Scientist: The target is a Burkholderiales protein of the histidine phosphatase superfamily (Branch 1).

Target sequence: MRKWAWRASLMGAVLGSYFVATAPAAARDAEALWQAITTRPNIVVLMRHTDASGRQGSHYDETGQCRGENMLTGKGRRDAEAIGQAFARRGLTPDKVQVVASAMCRTRDTAMLAFGKATLDPALREFLSGQGPGMNAAMDAAENWVRRLRGPQPLIIVTHLPNIDALTGEQPDTTTAVVTESDANGQLRVLGLLPLVR

Starting nanobody, numbered sequentially: DVQLVESGGGLVQAGGSLGLSCAASGTSVHFFIMGWYRQAPGKQREMVATSSSDGRTKYADSAKGRFTISRDNAKNTVYLQMNSLKPEDTAVYYCNYREYFEDDEYEEYWGQGTQVTVSS

In silico complex, binder last:
Amino acid sequence: MRKWAWRASLMGAVLGSYFVATAPAAARDAEALWQAITTRPNIVVLMRHTDASGRQGSHYDETGQCRGENMLTGKGRRDAEAIGQAFARRGLTPDKVQVVASAMCRTRDTAMLAFGKATLDPALREFLSGQGPGMNAAMDAAENWVRRLRGPQPLIIVTHLPNIDALTGEQPDTTTAVVTESDANGQLRVLGLLPLVR
Amino acid sequence: DVQLVESGGGLVQAGGSLGLSCAASGTSVHFFIMGWYRQAPGKQREMVATSSSDGRTKYADSAKGRFTISRDNAKNTVYLQMNSLKPEDTAVYYCNYREYFEDDEYEEYWGQGTQVTVSS
Repeated sequence: MRKWAWRASLMGAVLGSYFVATAPAAARDAEALWQAITTRPNIVVLMRHTDASGRQGSHYDETGQCRGENMLTGKGRRDAEAIGQAFARRGLTPDKVQVVASAMCRTRDTAMLAFGKATLDPALREFLSGQGPGMNAAMDAAENWVRRLRGPQPLIIVTHLPNIDALTGEQPDTTTAVVTESDANGQLRVLGLLPLVR
Repeated sequence: DVQLVESGGGLVQAGGSLGLSCAASGTSVHFFIMGWYRQAPGKQREMVATSSSDGRTKYADSAKGRFTISRDNAKNTVYLQMNSLKPEDTAVYYCNYREYFEDDEYEEYWGQGTQVTVSS
């Protein structure tokens, strides 16, 4: 499995005090994305569950008791908490964001640890097995949430890698979000990739 | 193992058109995404267009309205039709194949790349 995050050029322009941002180009890109999330309407932040273990794949316990599901690791739980802290440092406390998550326990737990809330939707589950929702249902569900929740507060969707790739063309790692802007049809335009954990 | 064979690169004048193709072999019945990425000298590789196995497509802003990705499922081949080419489209274009498995597992394969050069 190959994890990859691309970076813009690290070269910063140094033209005296008028143009000096002392941060590398990647950090300036991250700051611009945080500014978009905090100031622009119709922002959709797509993220995966954090680190999880097990071999159950797309197994889903609809009772919510997580029997047979892959669960967050200790690292995954700490990363989810750190993600919540990163949002809070930007003034994006739970009451300032909308959170929808796949009903799998690892995605639910990521959302709960980071934001203290989530609206769960089984249709946002990983769609790759015969036990999943199927691709059309998964994509329709995401687009319906995006259309329904357009507005001044950012929408956070906690889901799975193939779902994010199908929606955006991006393959974030478990602590990198895809920041997007939605149109009225629920289609997403990628603004960039945002590392959420240092 | 998946193997990718790209073709169609070359030299073209600004305003012209060029078609790329990428034939994949050794693929499976799982969900996969094929696409085109490009890398200009001194720049990072960037997505141009992708097509998922169910027919959804995505385009970079720089490609929208000028480039069209299409797929022939019978030949397991993806095409990129590039119209209204500009000098800034000059790059090595890479075919990419990503095949997903359960629990966010995937395999990724790249073609060798094909040069597209757009002269002014």

Colleague: All the structures and binding outcomes here are computed, not measured in a lab.

Scientist: If you tried Arg98 to Ser and Asp103 to Gln in the binder's CDR3, what would you anticipate for binding?

Colleague: A large predicted decline. Arg98 forms a salt bridge with target Asp165, which the short serine only grazes. Asp103 pairs with target Arg106 and hydrogen-bonds to Asn70 and Glu126, whereas glutamine lies against the target's Arg55 to Gly57 loop. Binder Asp104 also loses its bridge to target Arg48. The lost charge pairs probably explain the drop, and we keep the starting design.

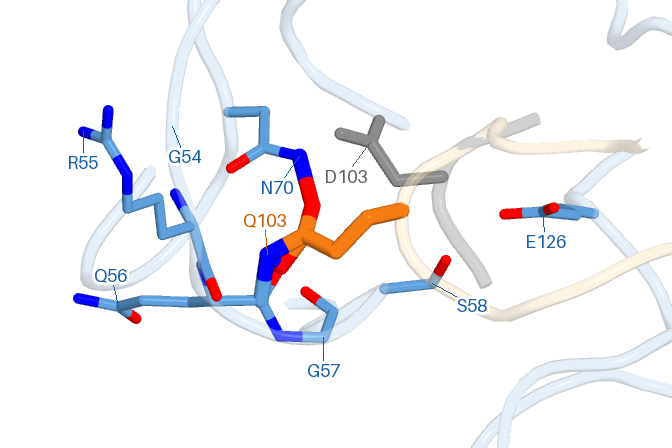
Binder Asp103 to Gln, with the old side chain in gray, the new one in orange and target residues, including Arg55, Asn70 and Glu126, in blue. The close-ups each come from a single predicted structure, whose polar contacts are dashed; the text goes by what most predictions agree on, which may be fewer bonds.

Scientist: Suppose someone swapped in Phe31 to Ile in CDR1, with Asp103 to Tyr. Would that be an upgrade?

Colleague: No, a big downgrade in the prediction. Phe31 rests on a hydrophobic patch of target Phe127, Leu128 and Met135, and isoleucine no longer reaches Met135. Tyrosine at 103 hydrogen-bonds to the backbone of target Arg55, but gives up the Arg106 salt bridge. The binder shifts, and either substitution could be responsible.

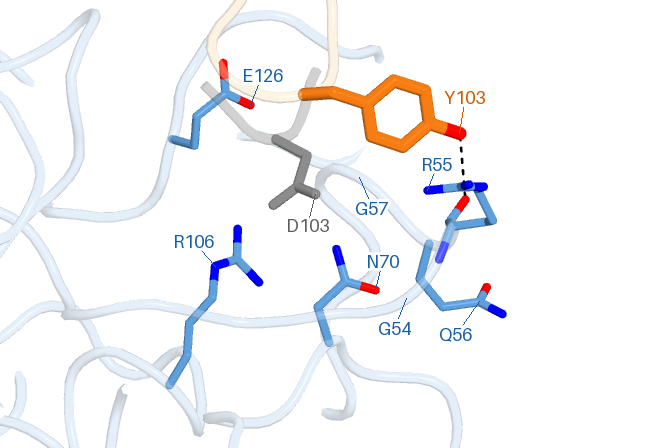
Binder Asp103 to Tyr near target Arg55, Asn70 and Arg106.

Scientist: Can you tell me whether Ser52 to Thr and Arg56 to Tyr, both in CDR2, improve or worsen binding?

Colleague: They improve predicted binding. Threonine's extra methyl group firms up a faint contact with target Met135. Arg56 lies along target Met135 and Met139 and forms a salt bridge with Glu143. Tyrosine keeps Met139, reaches Ala166 and hydrogen-bonds to Glu143. A ring with a polar tip plausibly suits this greasy surface with an acidic edge, though I can't divide the credit. Both substitutions carry forward in the best design so far.

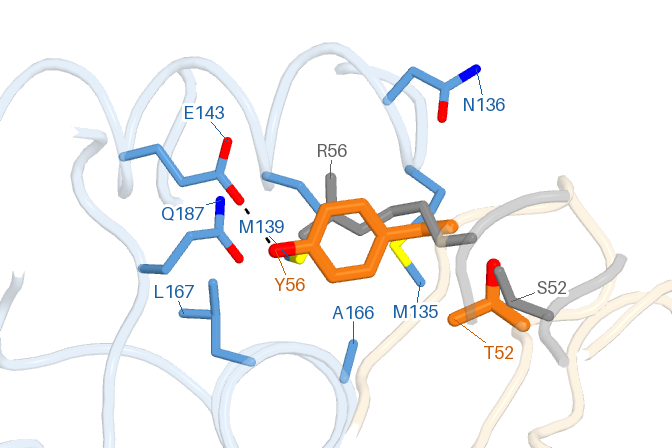
Binder Ser52 to Thr and Arg56 to Tyr beside target Met135, Met139, Glu143 and Ala166.

Scientist: Would Ile33 to Asn in CDR1, with Glu108 to Met in CDR3, be a step backward?

Colleague: Yes, predicted binding worsens. Ile33 sits against target Asp165 and Ala166, while asparagine hydrogen-bonds to Asp165 but leaves Ala166. Methionine touches target Gln171 more fully than glutamate does. However, the binder moves and its Phe31 loses target Pro162, so the new contacts may not repay the lost nonpolar packing.

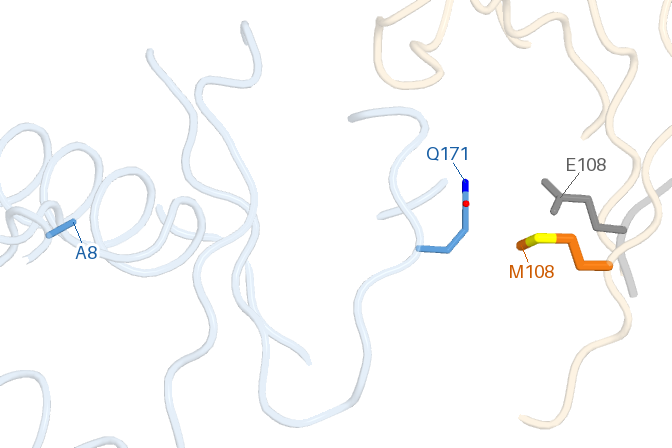
Binder Glu108 to Met near target Ala8 and Gln171.

Scientist: What would you expect from Glu99 to Leu and Glu102 to Asp in CDR3?

Colleague: A predicted improvement, though the contacts don't explain it well. Neither residue at 99 touches the target consistently. Glu102 only brushes target Arg55 and Gln56, and aspartate is just as tentative around Arg55, Leu128 and Pro162. Neighboring binder Asp103 does settle against target Glu126 and Pro162, and binder Lys58 against Thr168, so the effect may be indirect. Both substitutions join the best design so far.

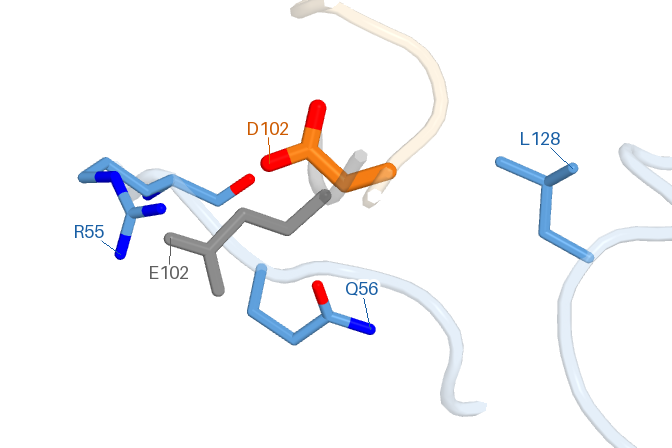
Binder Glu102 to Asp near target Arg55, Gln56 and Leu128.

Scientist: Would Tyr100 to Asn with Asp102 to Gly, again in CDR3, be an upgrade?

Colleague: No, the prediction is a steep downgrade. Tyr100 nestles among target Leu128, Leu161 and Pro162 and hydrogen-bonds to Asp165. Asparagine keeps only Leu128. Glycine, like the aspartate it replaces, hardly meets the target, but it may loosen the loop. The binder shifts, and its Phe32 takes over much of Phe31's patch.

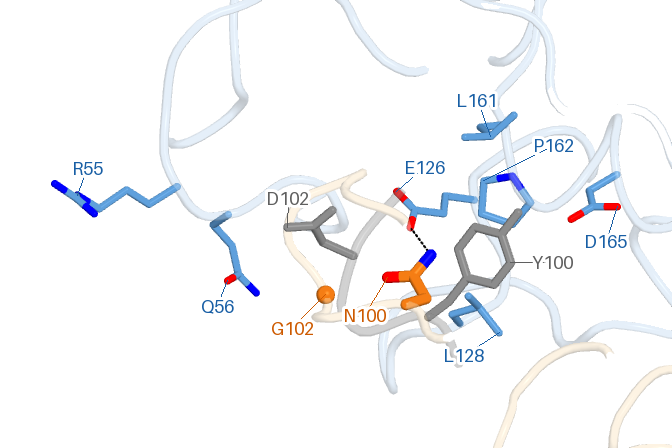
Binder Tyr100 to Asn and Asp102 to Gly near target Leu128, Leu161, Pro162 and Asp165.

Scientist: Does Asp54 to Ile in CDR2, with Arg98 to Leu, help or hurt?

Colleague: It hurts predicted binding badly. Asp54 lies against target Met135, and Arg98 pairs with target Asp165. The variant can't be placed reliably, so its contacts are unknown. Leucine cannot form that salt bridge, which makes it a reasonable suspect.

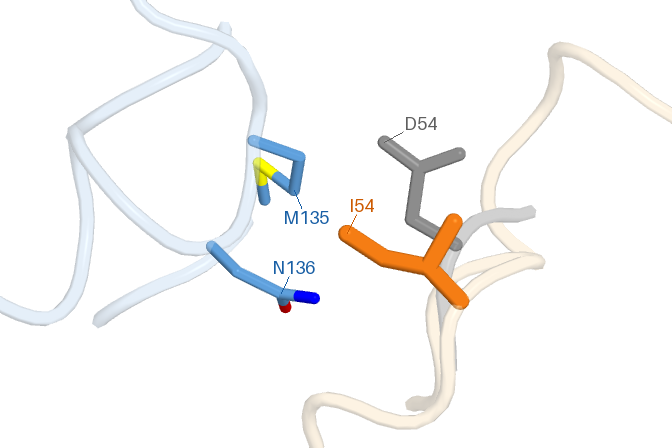
Binder Asp54 to Ile near target Met135 and Asn136, with the variant laid onto the earlier design's pose.

Scientist: Would Thr52 to Met with Tyr100 to Leu set the binder back?

Colleague: Yes, a long way, according to the prediction. Methionine keeps threonine's contact with target Met135 and adds Ala166. Leucine holds target Leu128 and Pro162, but loses Leu161 and the hydrogen bond to Asp165. The binder shifts, pulling its Phe31 off target Leu128 and Met135. Hydrophobicity alone may not be enough at 100.

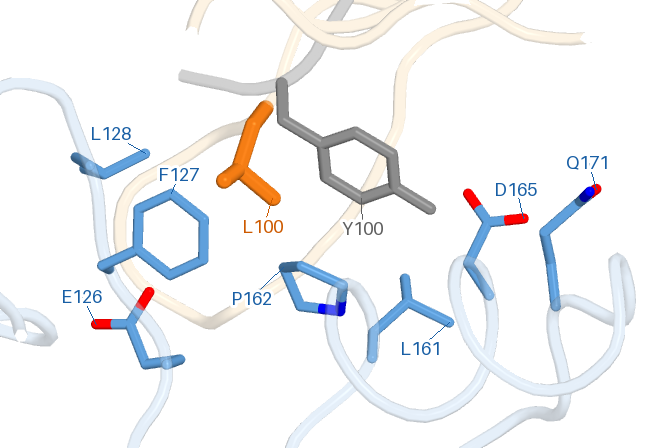
Binder Tyr100 to Leu among target Leu128, Leu161, Pro162 and Asp165.

Scientist: If you tried Asp102 to Trp and Tyr106 to Thr in CDR3, what would you anticipate?

Colleague: A large decline in modelled binding. Tryptophan trades aspartate's faint contacts for one with target Gly57. Binder Tyr106 leans on target Leu161 and Gln171, whereas threonine merely skims Leu161 and Arg7. The binder also moves, bringing its Asp103 close to the similarly charged target Glu126. Added bulk, lost packing and repulsion could all contribute.

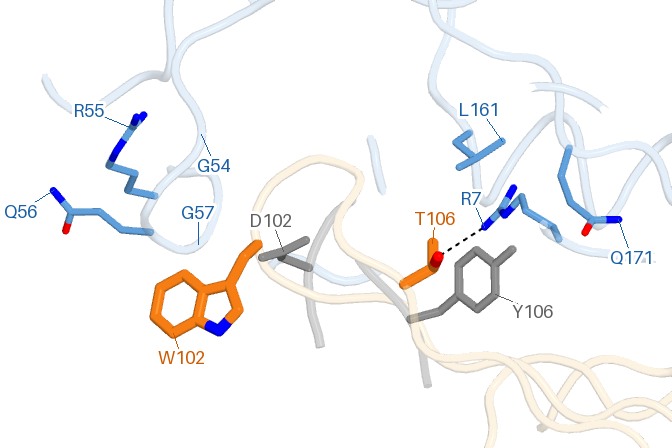
Binder Asp102 to Trp and Tyr106 to Thr near target Gly57, Leu161 and Gln171.

Scientist: Suppose someone swapped in Tyr100 to Asp and Asp103 to Asn. Is that an upgrade?

Colleague: No, a severe predicted downgrade, with no trustworthy placement of the binder. In the best design so far, Asp103 pairs with target Arg106 and hydrogen-bonds to His49 and His160. Asparagine has a similar shape but no charge. Aspartate at 100 would replace the ring with a negative charge near target Asp165, so both changes look chemically unfavorable.

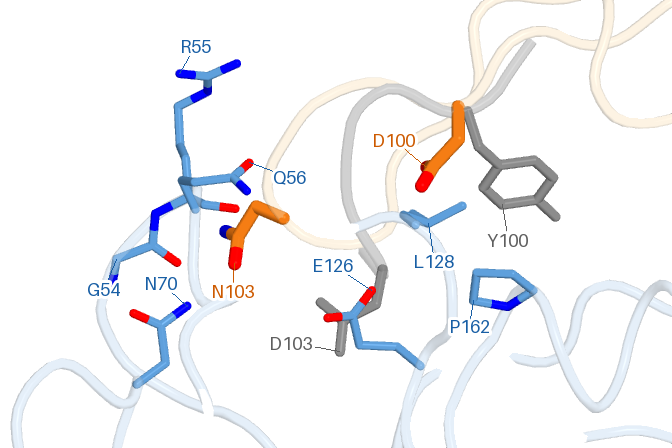
Binder Tyr100 to Asp and Asp103 to Asn near target Glu126, Leu128 and Pro162, with the variant laid onto the earlier design's pose.

Scientist: Can you tell me whether Phe31 to Trp with Arg98 to Glu improves or worsens binding?

Colleague: It greatly worsens predicted binding. Phe31 now touches target Phe127, Leu128, Met135 and Pro162, but tryptophan finds no stable contact, perhaps because its larger ring fits poorly. Glutamate at 98 turns the salt bridge with target Asp165 into an encounter between negative charges.

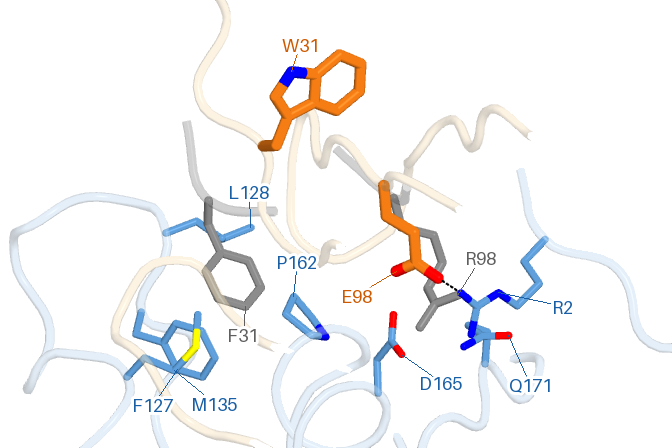
Binder Phe31 to Trp and Arg98 to Glu near target Phe127, Leu128, Met135 and Asp165.

Scientist: Would Ile33 to Leu with Tyr100 to Val be a step backward?

Colleague: Yes, computed binding falls sharply. Leucine keeps isoleucine's contact with target Asp165 but loses Ala166. Of the tyrosine's partners, valine retains only target Leu128. Binder Phe31 again leaves target Leu128 and Met135 as its neighbor Phe32 moves in, suggesting that the CDR1 and CDR3 contacts depend on each other.

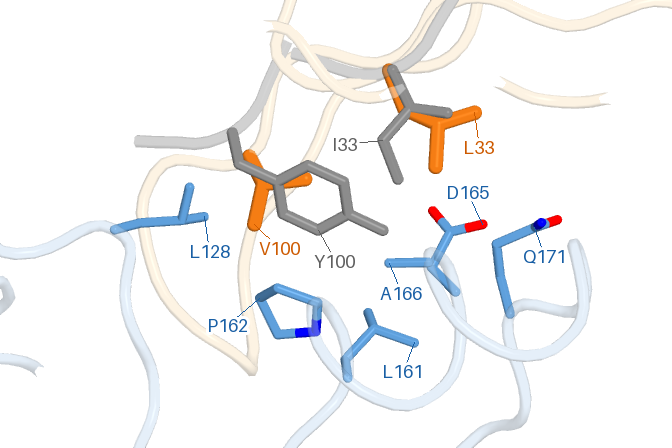
Binder Ile33 to Leu and Tyr100 to Val near target Leu128, Asp165 and Ala166.

Scientist: What would you anticipate from Asp103 to Ser and Asp104 to Ser in CDR3?

Colleague: A predicted decline. Serine at 103 still touches target Glu126 and Pro162, but loses the bonds to Arg106, His49 and His160. Serine at 104 only grazes target Arg48, where aspartate forms a salt bridge. The binder shifts as well. This arginine- and histidine-rich region probably prefers negatively charged partners.

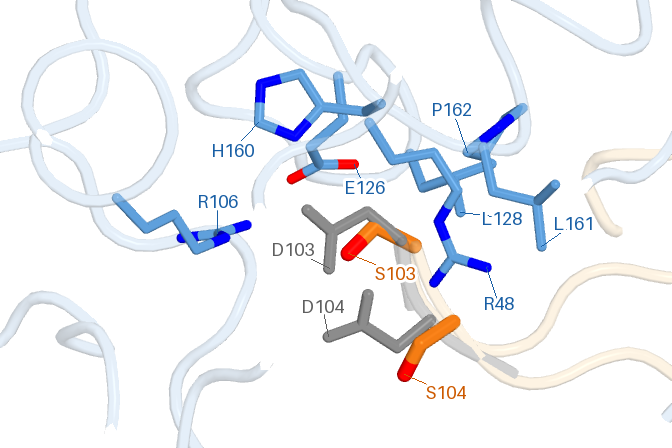
Binder Asp103 to Ser and Asp104 to Ser near target Arg48, Arg106 and His160.

Scientist: Would swapping in Tyr56 to Asp and Tyr100 to Lys be an upgrade?

Colleague: No, a major downgrade in the prediction, and the binder's position becomes uncertain. Tyr56 spreads across target Met135, Met139, Ala166 and Leu167 and hydrogen-bonds to Glu143, which aspartate would likely repel. Lysine might pair with target Asp165, but lacks the flat ring that Tyr100 sets against the target's leucines.

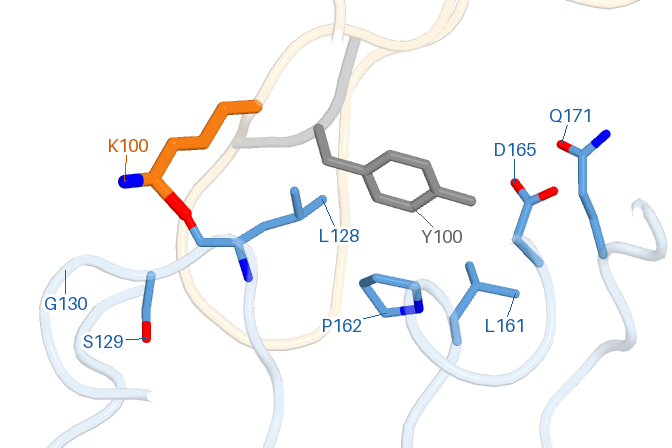
Binder Tyr100 to Lys near target Leu128, Leu161, Pro162 and Asp165.

Scientist: Does Asp54 to Arg with Asp103 to Thr improve or worsen things?

Colleague: It worsens predicted binding considerably. Arginine touches target Met135, just as aspartate does. Threonine loses the bonds to target Arg106, His49 and His160, keeping only glancing contacts, and binder Phe32 displaces Phe31 from target Leu128 and Met135. The missing charge at 103 may matter again, though the reversed charge at 54 could too.

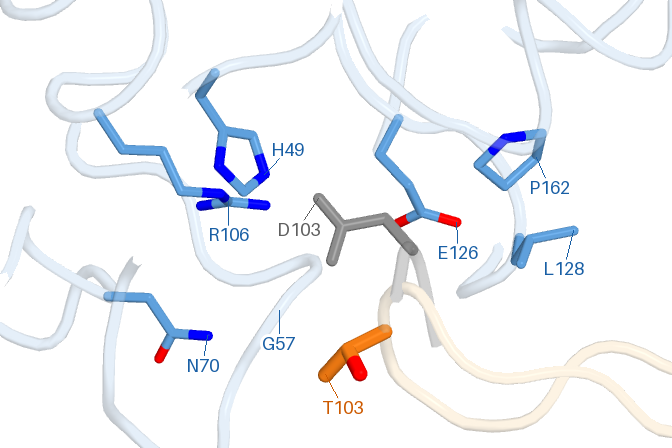
Binder Asp103 to Thr near target His49, Arg106 and Glu126.

Scientist: Would Phe31 to Leu with Glu108 to Leu be a setback?

Colleague: Yes, a large predicted one. Leucine at 31 has no lasting hold on the target patch around Phe127 and Met135, while leucine at 108 brushes target Gln171 as lightly as glutamate does. The binder shifts, and its Lys58 leaves target Thr168. The patch seems to reward phenylalanine's particular shape.

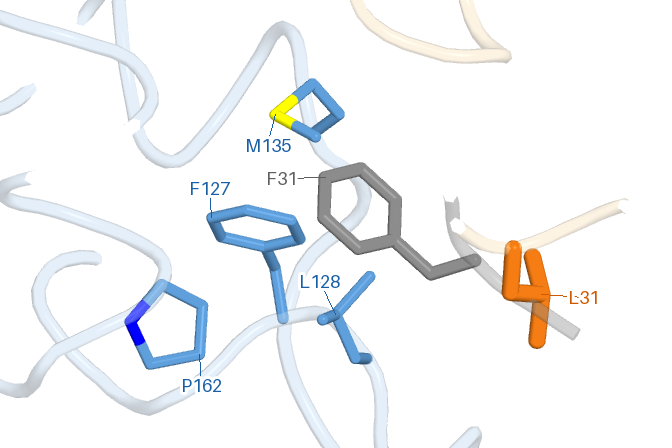
Binder Phe31 to Leu beside target Phe127, Leu128, Met135 and Pro162.

Scientist: If you tried Asp54 to Tyr and Asp104 to Gly, what would you expect?

Colleague: A decline in predicted binding. Tyrosine keeps the contact with target Met135 without finding new partners. Glycine removes the salt bridge to target Arg48, and binder Asp103 slips off target Pro162. Losing the bridge is a plausible cause, as with serine at 104.

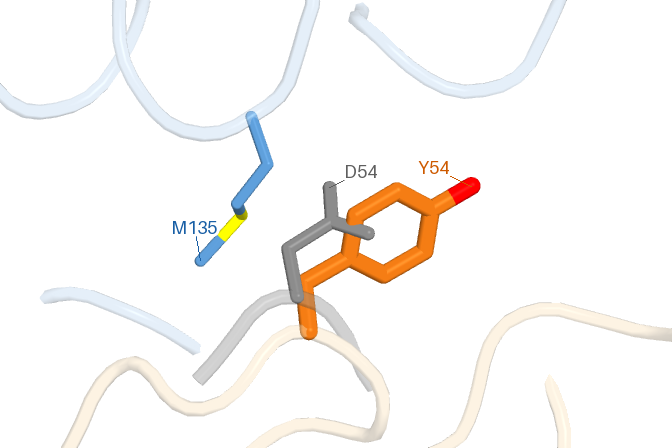
Binder Asp54 to Tyr beside target Met135.

Scientist: Suppose someone swapped in Phe31 to Asn and Tyr100 to Met. Would that be an upgrade?

Colleague: No, a large predicted downgrade. Polar asparagine doesn't hold on to Phe31's hydrophobic patch. Methionine preserves the tyrosine's contacts with target Leu128, Leu161 and Pro162, but not its hydrogen bond to Asp165. Either loss could account for the result.

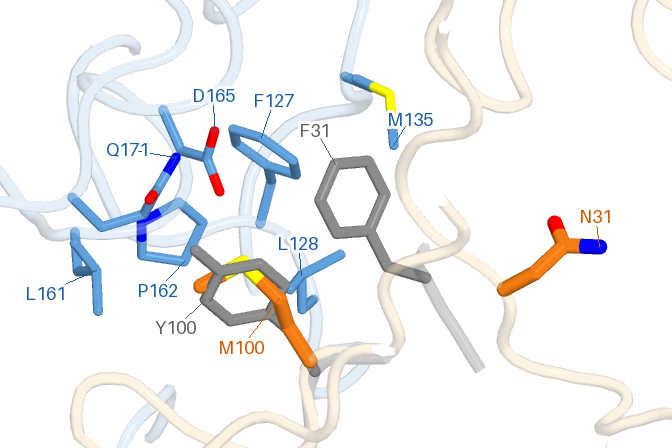
Binder Phe31 to Asn and Tyr100 to Met near target Phe127, Leu128, Met135 and Asp165.

Scientist: Which design comes out best overall?

Colleague: The one carrying Ser52 to Thr, Arg56 to Tyr, Glu99 to Leu and Glu102 to Asp. It is predicted to bind better than the starting design, with a confidently modelled interface.

Final sequence: DVQLVESGGGLVQAGGSLGLSCAASGTSVHFFIMGWYRQAPGKQREMVATSTSDGYTKYADSAKGRFTISRDNAKNTVYLQMNSLKPEDTAVYYCNYRLYFDDDEYEEYWGQGTQVTVSS

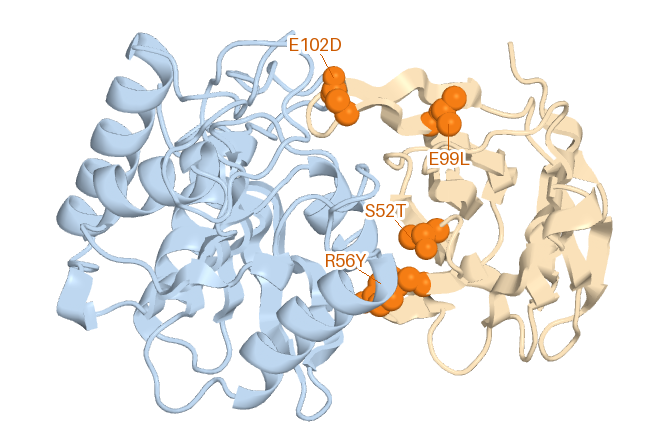
The whole final complex, with the target in pale blue, the binder in pale orange and side chains that differ from the start as orange spheres.

Scientist: So what does this target want from a binder?

Colleague: Every trial changes a pair of residues, so lessons about single positions are inferences. The predictions favor aromatic rings on the target's hydrophobic surface: binder Phe31 on Phe127, Leu128 and Met135, binder Tyr100 among Leu128, Leu161 and Pro162, and binder Tyr56 along Met139 and Ala166. Those tyrosines also offer hydrogen bonds to target Asp165 and Glu143. Binder Ile33, Thr52 and Tyr106 fill in the packing.

They also favor matched charges: binder Arg98 with target Asp165, binder Asp103 with target Arg106, and binder Asp104 with target Arg48. In the framework, Asp61 pairs with target Arg189, though no trial tests it, and CDR2's Lys58, also untested, hydrogen-bonds to the target backbone.

They argue against replacing Phe31 or Tyr100, even with other hydrophobic residues, against removing the charges at binder positions 98, 103 and 104, and against placing acidic side chains opposite target Asp165 or Glu143.